Side-chain changes in a minibinder against a thioredoxin domain-containing protein

The target was a thioredoxin domain-containing protein from Cyanobacteriota: MNRPGSLRTLLLVGLSTTVALFSGASATAGGGLGSPSESSSPHVGQPLKPSGPEQLALSEHLRRRGAQFYGAWWCPACFQQKNLFGQEAGNRLPYVECDKTDAGRARCQAAGILGYPTWDLPGKPRLEGVQTLEELKAWSEYGKAPAAR

The starting design was a minibinder of 74 residues: GLKQQVEEQMEKVMDKLEETGDFSDPEVLKLFRELLDKTYAYKEQKFGVKPFFSVDALSDEELEALMKHFLANQ

Predicted starting complex, target first:
Amino acid sequence: MNRPGSLRTLLLVGLSTTVALFSGASATAGGGLGSPSESSSPHVGQPLKPSGPEQLALSEHLRRRGAQFYGAWWCPACFQQKNLFGQEAGNRLPYVECDKTDAGRARCQAAGILGYPTWDLPGKPRLEGVQTLEELKAWSEYGKAPAAR
Amino acid sequence: GLKQQVEEQMEKVMDKLEETGDFSDPEVLKLFRELLDKTYAYKEQKFGVKPFFSVDALSDEELEALMKHFLANQ
């Protein structure tokens, strides 16, 4: 089994340099330009189920609105939040990692993040804790024309 | 301190996982819940972040998936 961490962790660190040189030799042949953004990072966990159309549309809406999803790689609630979106939509959420590097920690401190998960969207109050899809739709004005007021 | 408690709990999880070979084993999942609780306590102490979460809210299926991610991202 190739998973238990010792060899794979070392290979990931060492192979990142090598893969950059020869990526895509066999599988899709679609070189370094062919696959933008798909594996933005499963950094809070891999969702349990494939995404449906509603989850995909909401994820895209949140990204287009400029929402930010602040979390940490070790954060169970952040995984729970991502899991509500399913695999494809969850992996495309506008995630900000707050606790893997000093720069990430400083970024989230400067943004005033008090805990995880936290949703932020210009012009809206921040939401703290896991939110349902319906709560996120209402908060981000999903499917609405620009507000009359 | 809390960092040492997290490290010791991680060893318990890894030892039990190696013994059973089963990510869904009830004792493995129980030890992992405890690891998550200790990790929160340590991060709160170190960085002042508040938990917006209870580990009891995770299903066993969610815990298993999170554990696989946790171990892959060490």

The site centred on a largely hydrophobic stretch of the target, running from W73, W74 and C75 in a loop to P76, A77 and F79 in a helix. The binder's second and third helices covered this stretch and reached the polar target residues N83, D99 and K100, while the loop between those helices lay along target L114, G115 and Y116.

All structures and outcomes here were computed by structure prediction, and none was measured. Each variant carried one binder mutation and was compared with the best design up to that point, the incumbent.

The first variant changed F to Y at position 52, a loop residue that lay against target L114, G115, Y116 and E128. It was expected to bind about as well as the start, which remained the incumbent. The tyrosine hydrogen-bonded to target E128 and touched G129 but left the other three residues, so the polar gain may have offset lost packing.

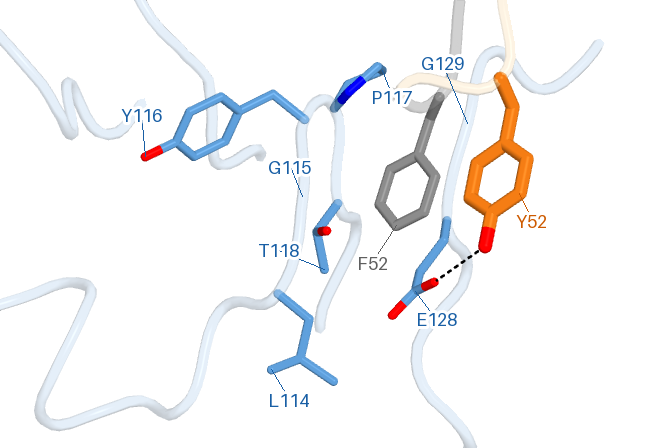
F to Y at position 52, with the old side chain gray, the new one orange and target residues, including Y116, E128 and G129, blue. Throughout, dashed lines are the polar contacts of just the one model drawn; the text goes by what most predictions agree on, which may be fewer bonds.

In the third helix, binder E62 touched target F79 and hydrogen-bonded to N83. Changing E to D at position 62 made no appreciable difference to predicted binding. The shorter aspartate kept the F79 contact without the hydrogen bond, suggesting that this bond contributed little.

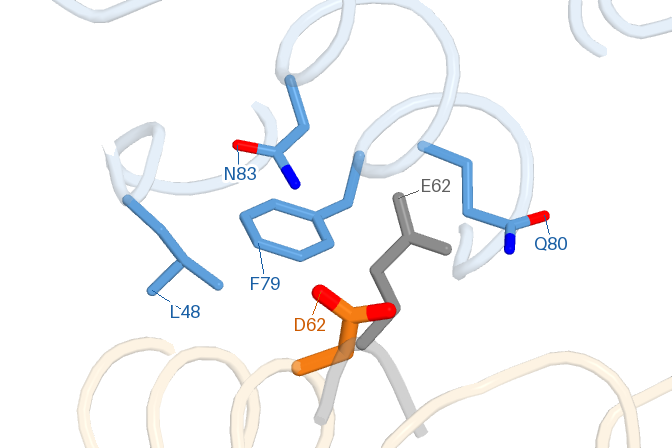
E to D at position 62, beside target F79, Q80 and N83.

E to N at position 62 removed the charge from the same contact with target F79 and N83. Expected binding was again about level with the incumbent. Asparagine retained both the packing and the hydrogen bond, so a negative charge seemed unnecessary here.

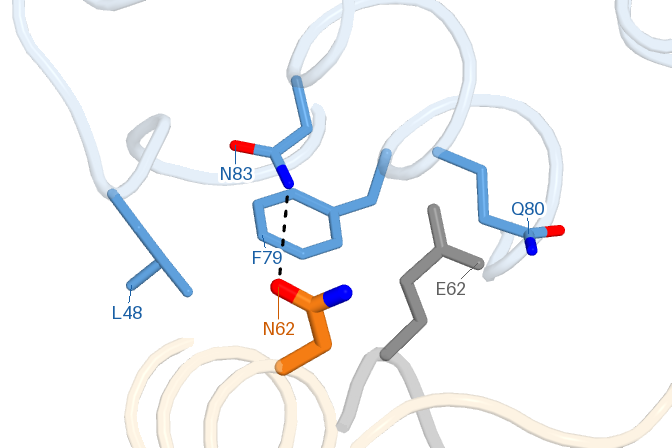
E to N at position 62, beside target F79, Q80 and N83.

Next came F to A at position 53, where the loop phenylalanine rested on target P76 and A77. This variant was expected to be a stronger binder and became the incumbent. Alanine kept only the A77 contact, but neighbouring binder F52 gained a backbone-to-backbone hydrogen bond with target Y116. Removing the ring probably let the loop settle more favourably against the target.

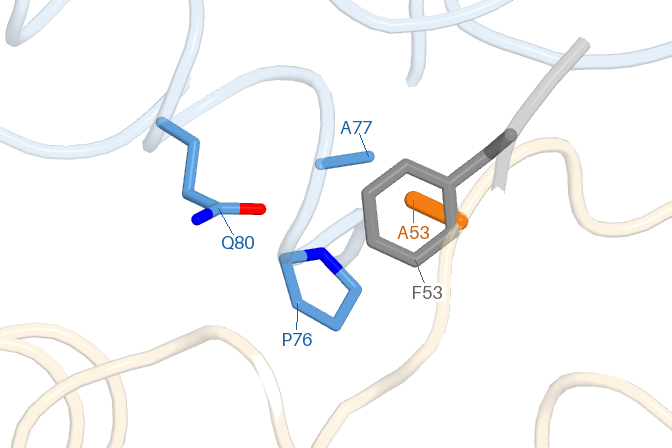
F to A at position 53, with target P76, A77 and Q80.

With binder A53 in place, D to E at position 15 lengthened a first-helix residue that only grazed target L7. The result was predicted to be neither stronger nor weaker. Glutamate found no consistent partner, and binder M14 lost its contact with target R8, which suggested that these peripheral contacts mattered little.

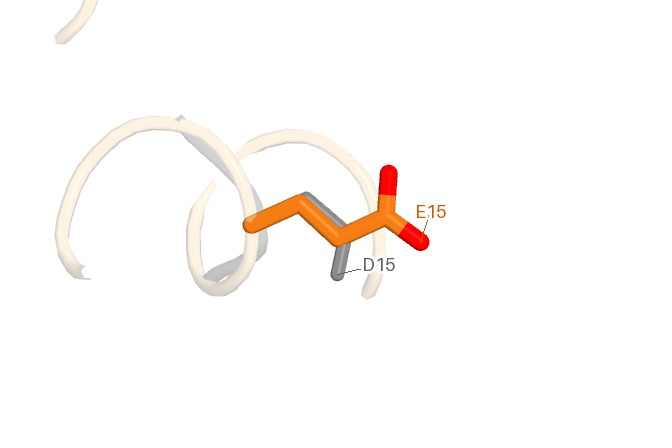
D to E at position 15, with the old binder laid onto the new pose and no target residue near enough to draw.

K43, in the binder's second helix, lay against target W74 and D99 and formed a salt bridge with the latter. K to A at position 43 was expected to give a weaker binder and was not kept. Alanine still touched W74. Elsewhere, binder V49 gained a contact with target L114, and binder E18 lost one with target L7. The missing salt bridge was the likeliest cost.

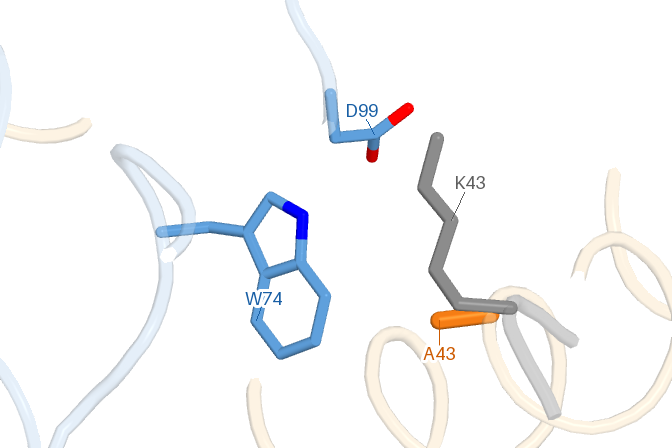
K to A at position 43, with target W74 and D99.

K to L at position 43 put a branched hydrocarbon in place of that lysine, beside target W74 and D99. The prediction was for a much weaker binder. No reliable pose emerged, so its contacts could not be read. Like alanine, leucine cannot pair with aspartate, and its branched bulk may also have fitted poorly where the slender lysine had been.

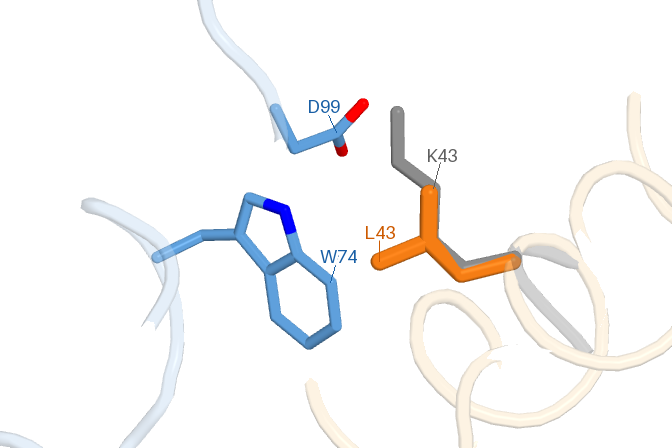
K to L at position 43, with the variant laid onto the earlier design's pose beside target W74 and D99.

In the third helix, L to F at position 66 replaced a leucine that sat on target P76 and F79. Expected to be a much stronger binder, this variant took over as incumbent, carrying both A53 and F66. The ring kept the old contacts and also reached target W74 and C75. Fuller coverage of this hydrophobic patch apparently outweighed the packing lost by binder M14, E18 and K43 against target R8, L7 and D99, respectively.

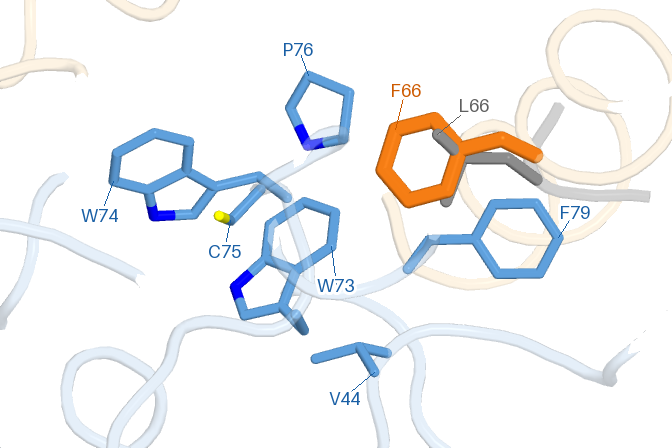
L to F at position 66, among target W74, C75, P76 and F79.

F to Y at position 66 then added a hydroxyl to the ring lying on target W74, C75, P76 and F79. Predicted binding weakened sharply, and F66 stayed. Tyrosine hydrogen-bonded to the backbone of target W73, W74 and C75 but stopped packing against W74. Binder K50 gained a backbone hydrogen bond with target Y116, while binder E62 lost its contact with target F79. The new bonds probably failed to repay the cost of stripping water from the hydroxyl and fitting it into a snug site.

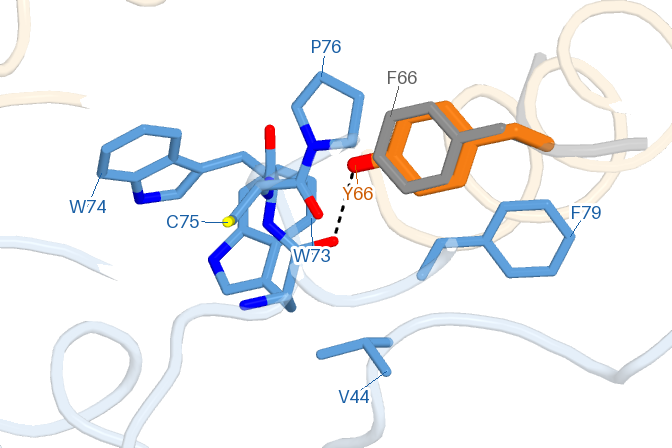
F to Y at position 66, among target W73, W74, C75, P76 and F79.

Binder P51, in the loop, had no persistent contact with the target. With P to V at position 51, binding was expected to stay much the same, so the incumbent stood. Valine reached target W74 and C75, binder K50 made a backbone hydrogen bond with target Y116, and binder E11 and M14 engaged target R8. The contacts did not explain why these additions brought no benefit.

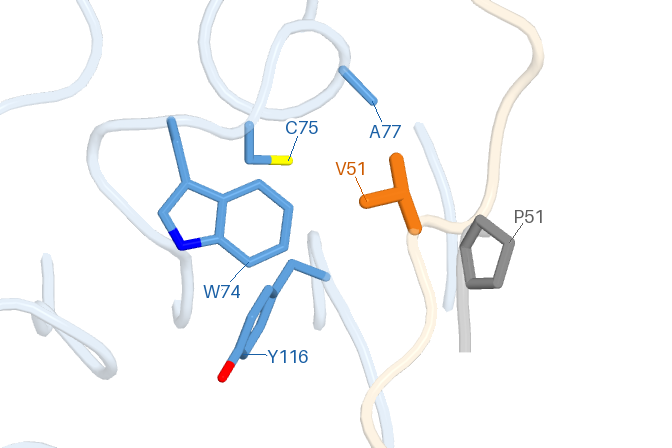
P to V at position 51, near target W74, C75, A77 and Y116.

E to V at position 19 altered a first-helix residue that also lacked a regular partner on the target. Predicted strength hardly moved. Valine made no lasting contact either, consistent with a position outside the interface.

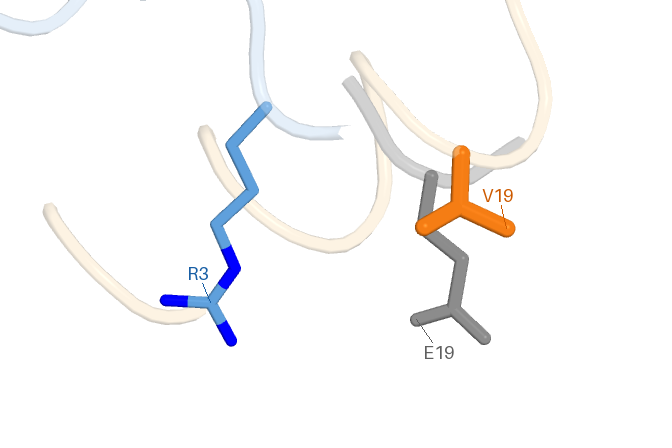
E to V at position 19, with target R3.

At the end of the second helix, F to Y at position 47 modified a ring that leaned on target R105. This was expected to be a comparable binder. Tyrosine made the same contact, and its hydroxyl seemed to add nothing.

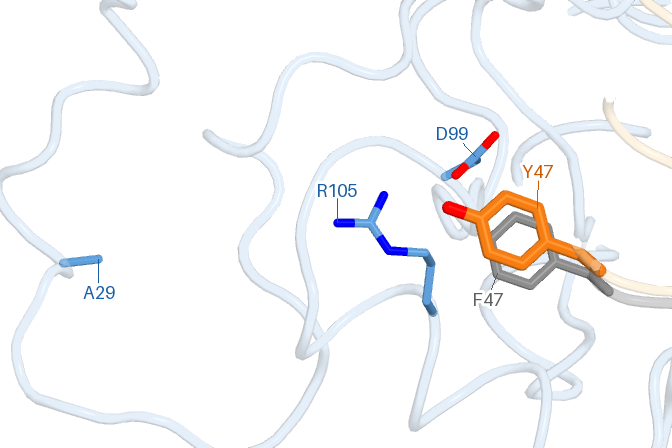
F to Y at position 47, near target D99 and R105.

Near the binder's C terminus, N73 touched target W73 and hydrogen-bonded to target K100. N to T at position 73 left expected binding essentially unchanged. The pose shifted, and threonine kept the tryptophan contact but not the hydrogen bond, which therefore looked dispensable.

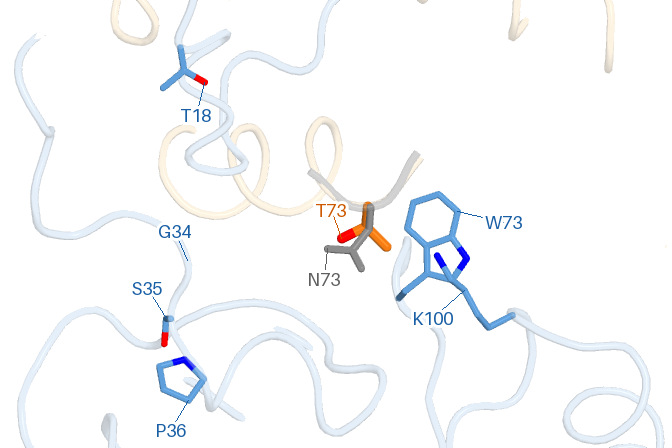
N to T at position 73, near target W73 and K100.

N to Q at position 73 offered a longer amide to the same target residues, W73 and K100. This variant, too, was predicted to roughly match the incumbent. Glutamine preserved both interactions, so the helix end appeared to tolerate different side-chain lengths.

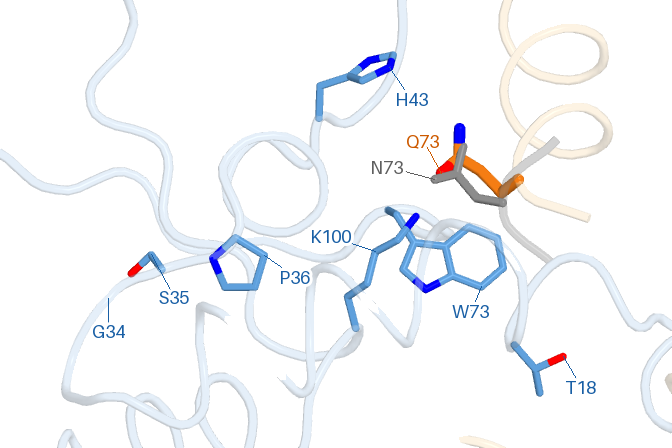
N to Q at position 73, near target H43, W73 and K100.

F to I at position 66 exchanged the ring on target W74, C75, P76 and F79 for a smaller, branched side chain. The variant was expected to be a far weaker binder. Its pose shifted and isoleucine reached only P76 and F79, although binder A53 gained a contact with target A77. As with leucine, being hydrophobic was apparently no substitute for the breadth of the ring.

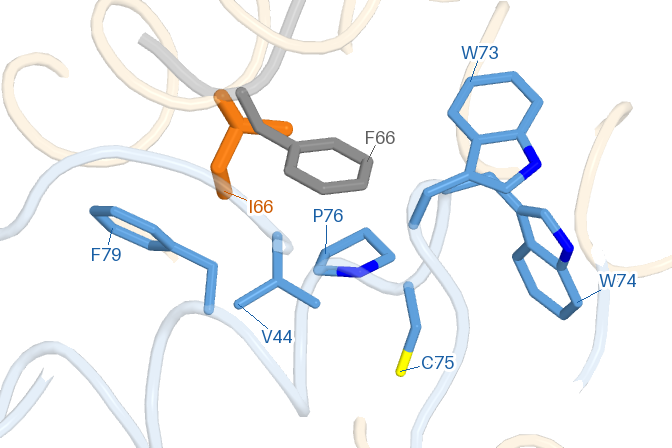
F to I at position 66, among target W74, C75, P76 and F79.

In the first helix, M to V at position 14 replaced a methionine that had no stable target contact in the incumbent. Modelled binding remained similar. Valine touched target R8 in a shifted pose, another sign that contacts in this region had little influence.

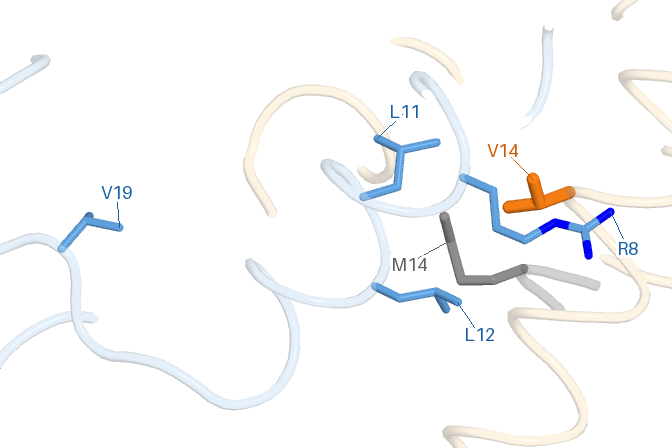
M to V at position 14, near target R8, L11 and L12.

A to G at position 53 removed a methyl group that by then only brushed target A77. This was expected to be a stronger binder, and it became the incumbent. Glycine also only skimmed A77, while binder K50 gained a backbone-to-backbone hydrogen bond with target Y116. Glycine's conformational freedom may have eased the loop into place. The same bond had appeared in the Y66 and V51 variants without a net gain, so it was unlikely to be the whole explanation.

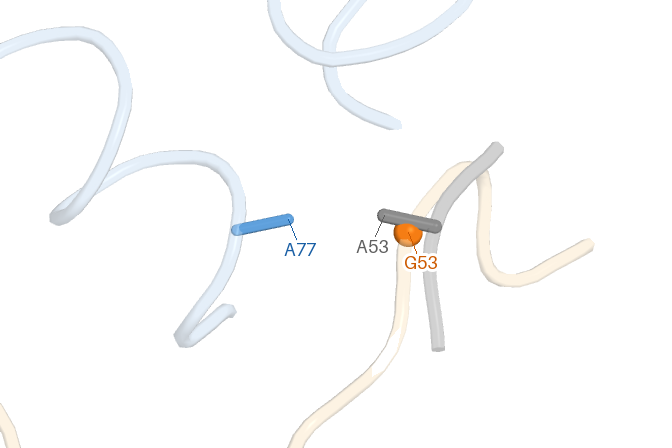
A to G at position 53, beside target A77.

The best design overall carried F to G at position 53 and L to F at position 66, and was expected to be a much stronger binder than the start: GLKQQVEEQMEKVMDKLEETGDFSDPEVLKLFRELLDKTYAYKEQKFGVKPFGSVDALSDEELEAFMKHFLANQ

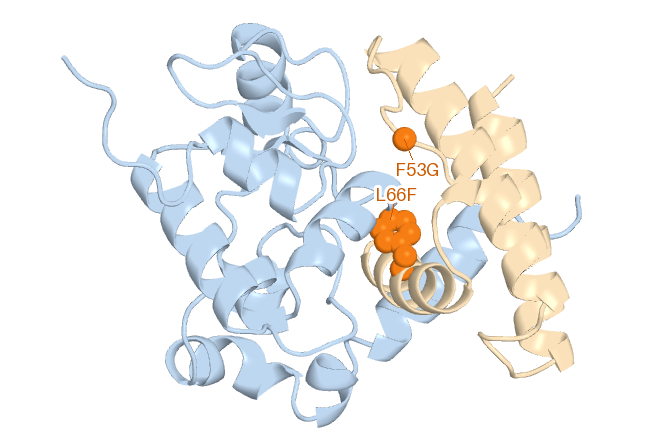
The final complex, with the target pale blue, the binder pale orange and the side chains that differ from the start as orange spheres.

For this target, the predictions favoured phenylalanine at binder position 66, spanning target W74, C75, P76 and F79. They also favoured lysine at position 43, lying along target W74 and pairing with D99, and a minimal residue at position 53, with glycine the best of those tried. In the confidently predicted final interface, the backbones of binder K50 and F52 hydrogen-bonded to the target segment from L114 to Y116. Binder L36, T39, Y40, L58, A65, H69 and F70 surrounded the hydrophobic patch, though their preferences went untested.

The choices to avoid, on these predictions, were a smaller aliphatic side chain or a ring hydroxyl at binder position 66, alanine or leucine at 43, and a bulky ring at 53. The mutations tried at 14, 15, 19, 47, 51, 52, 62 and 73 made little difference to expected binding, even when they added contacts.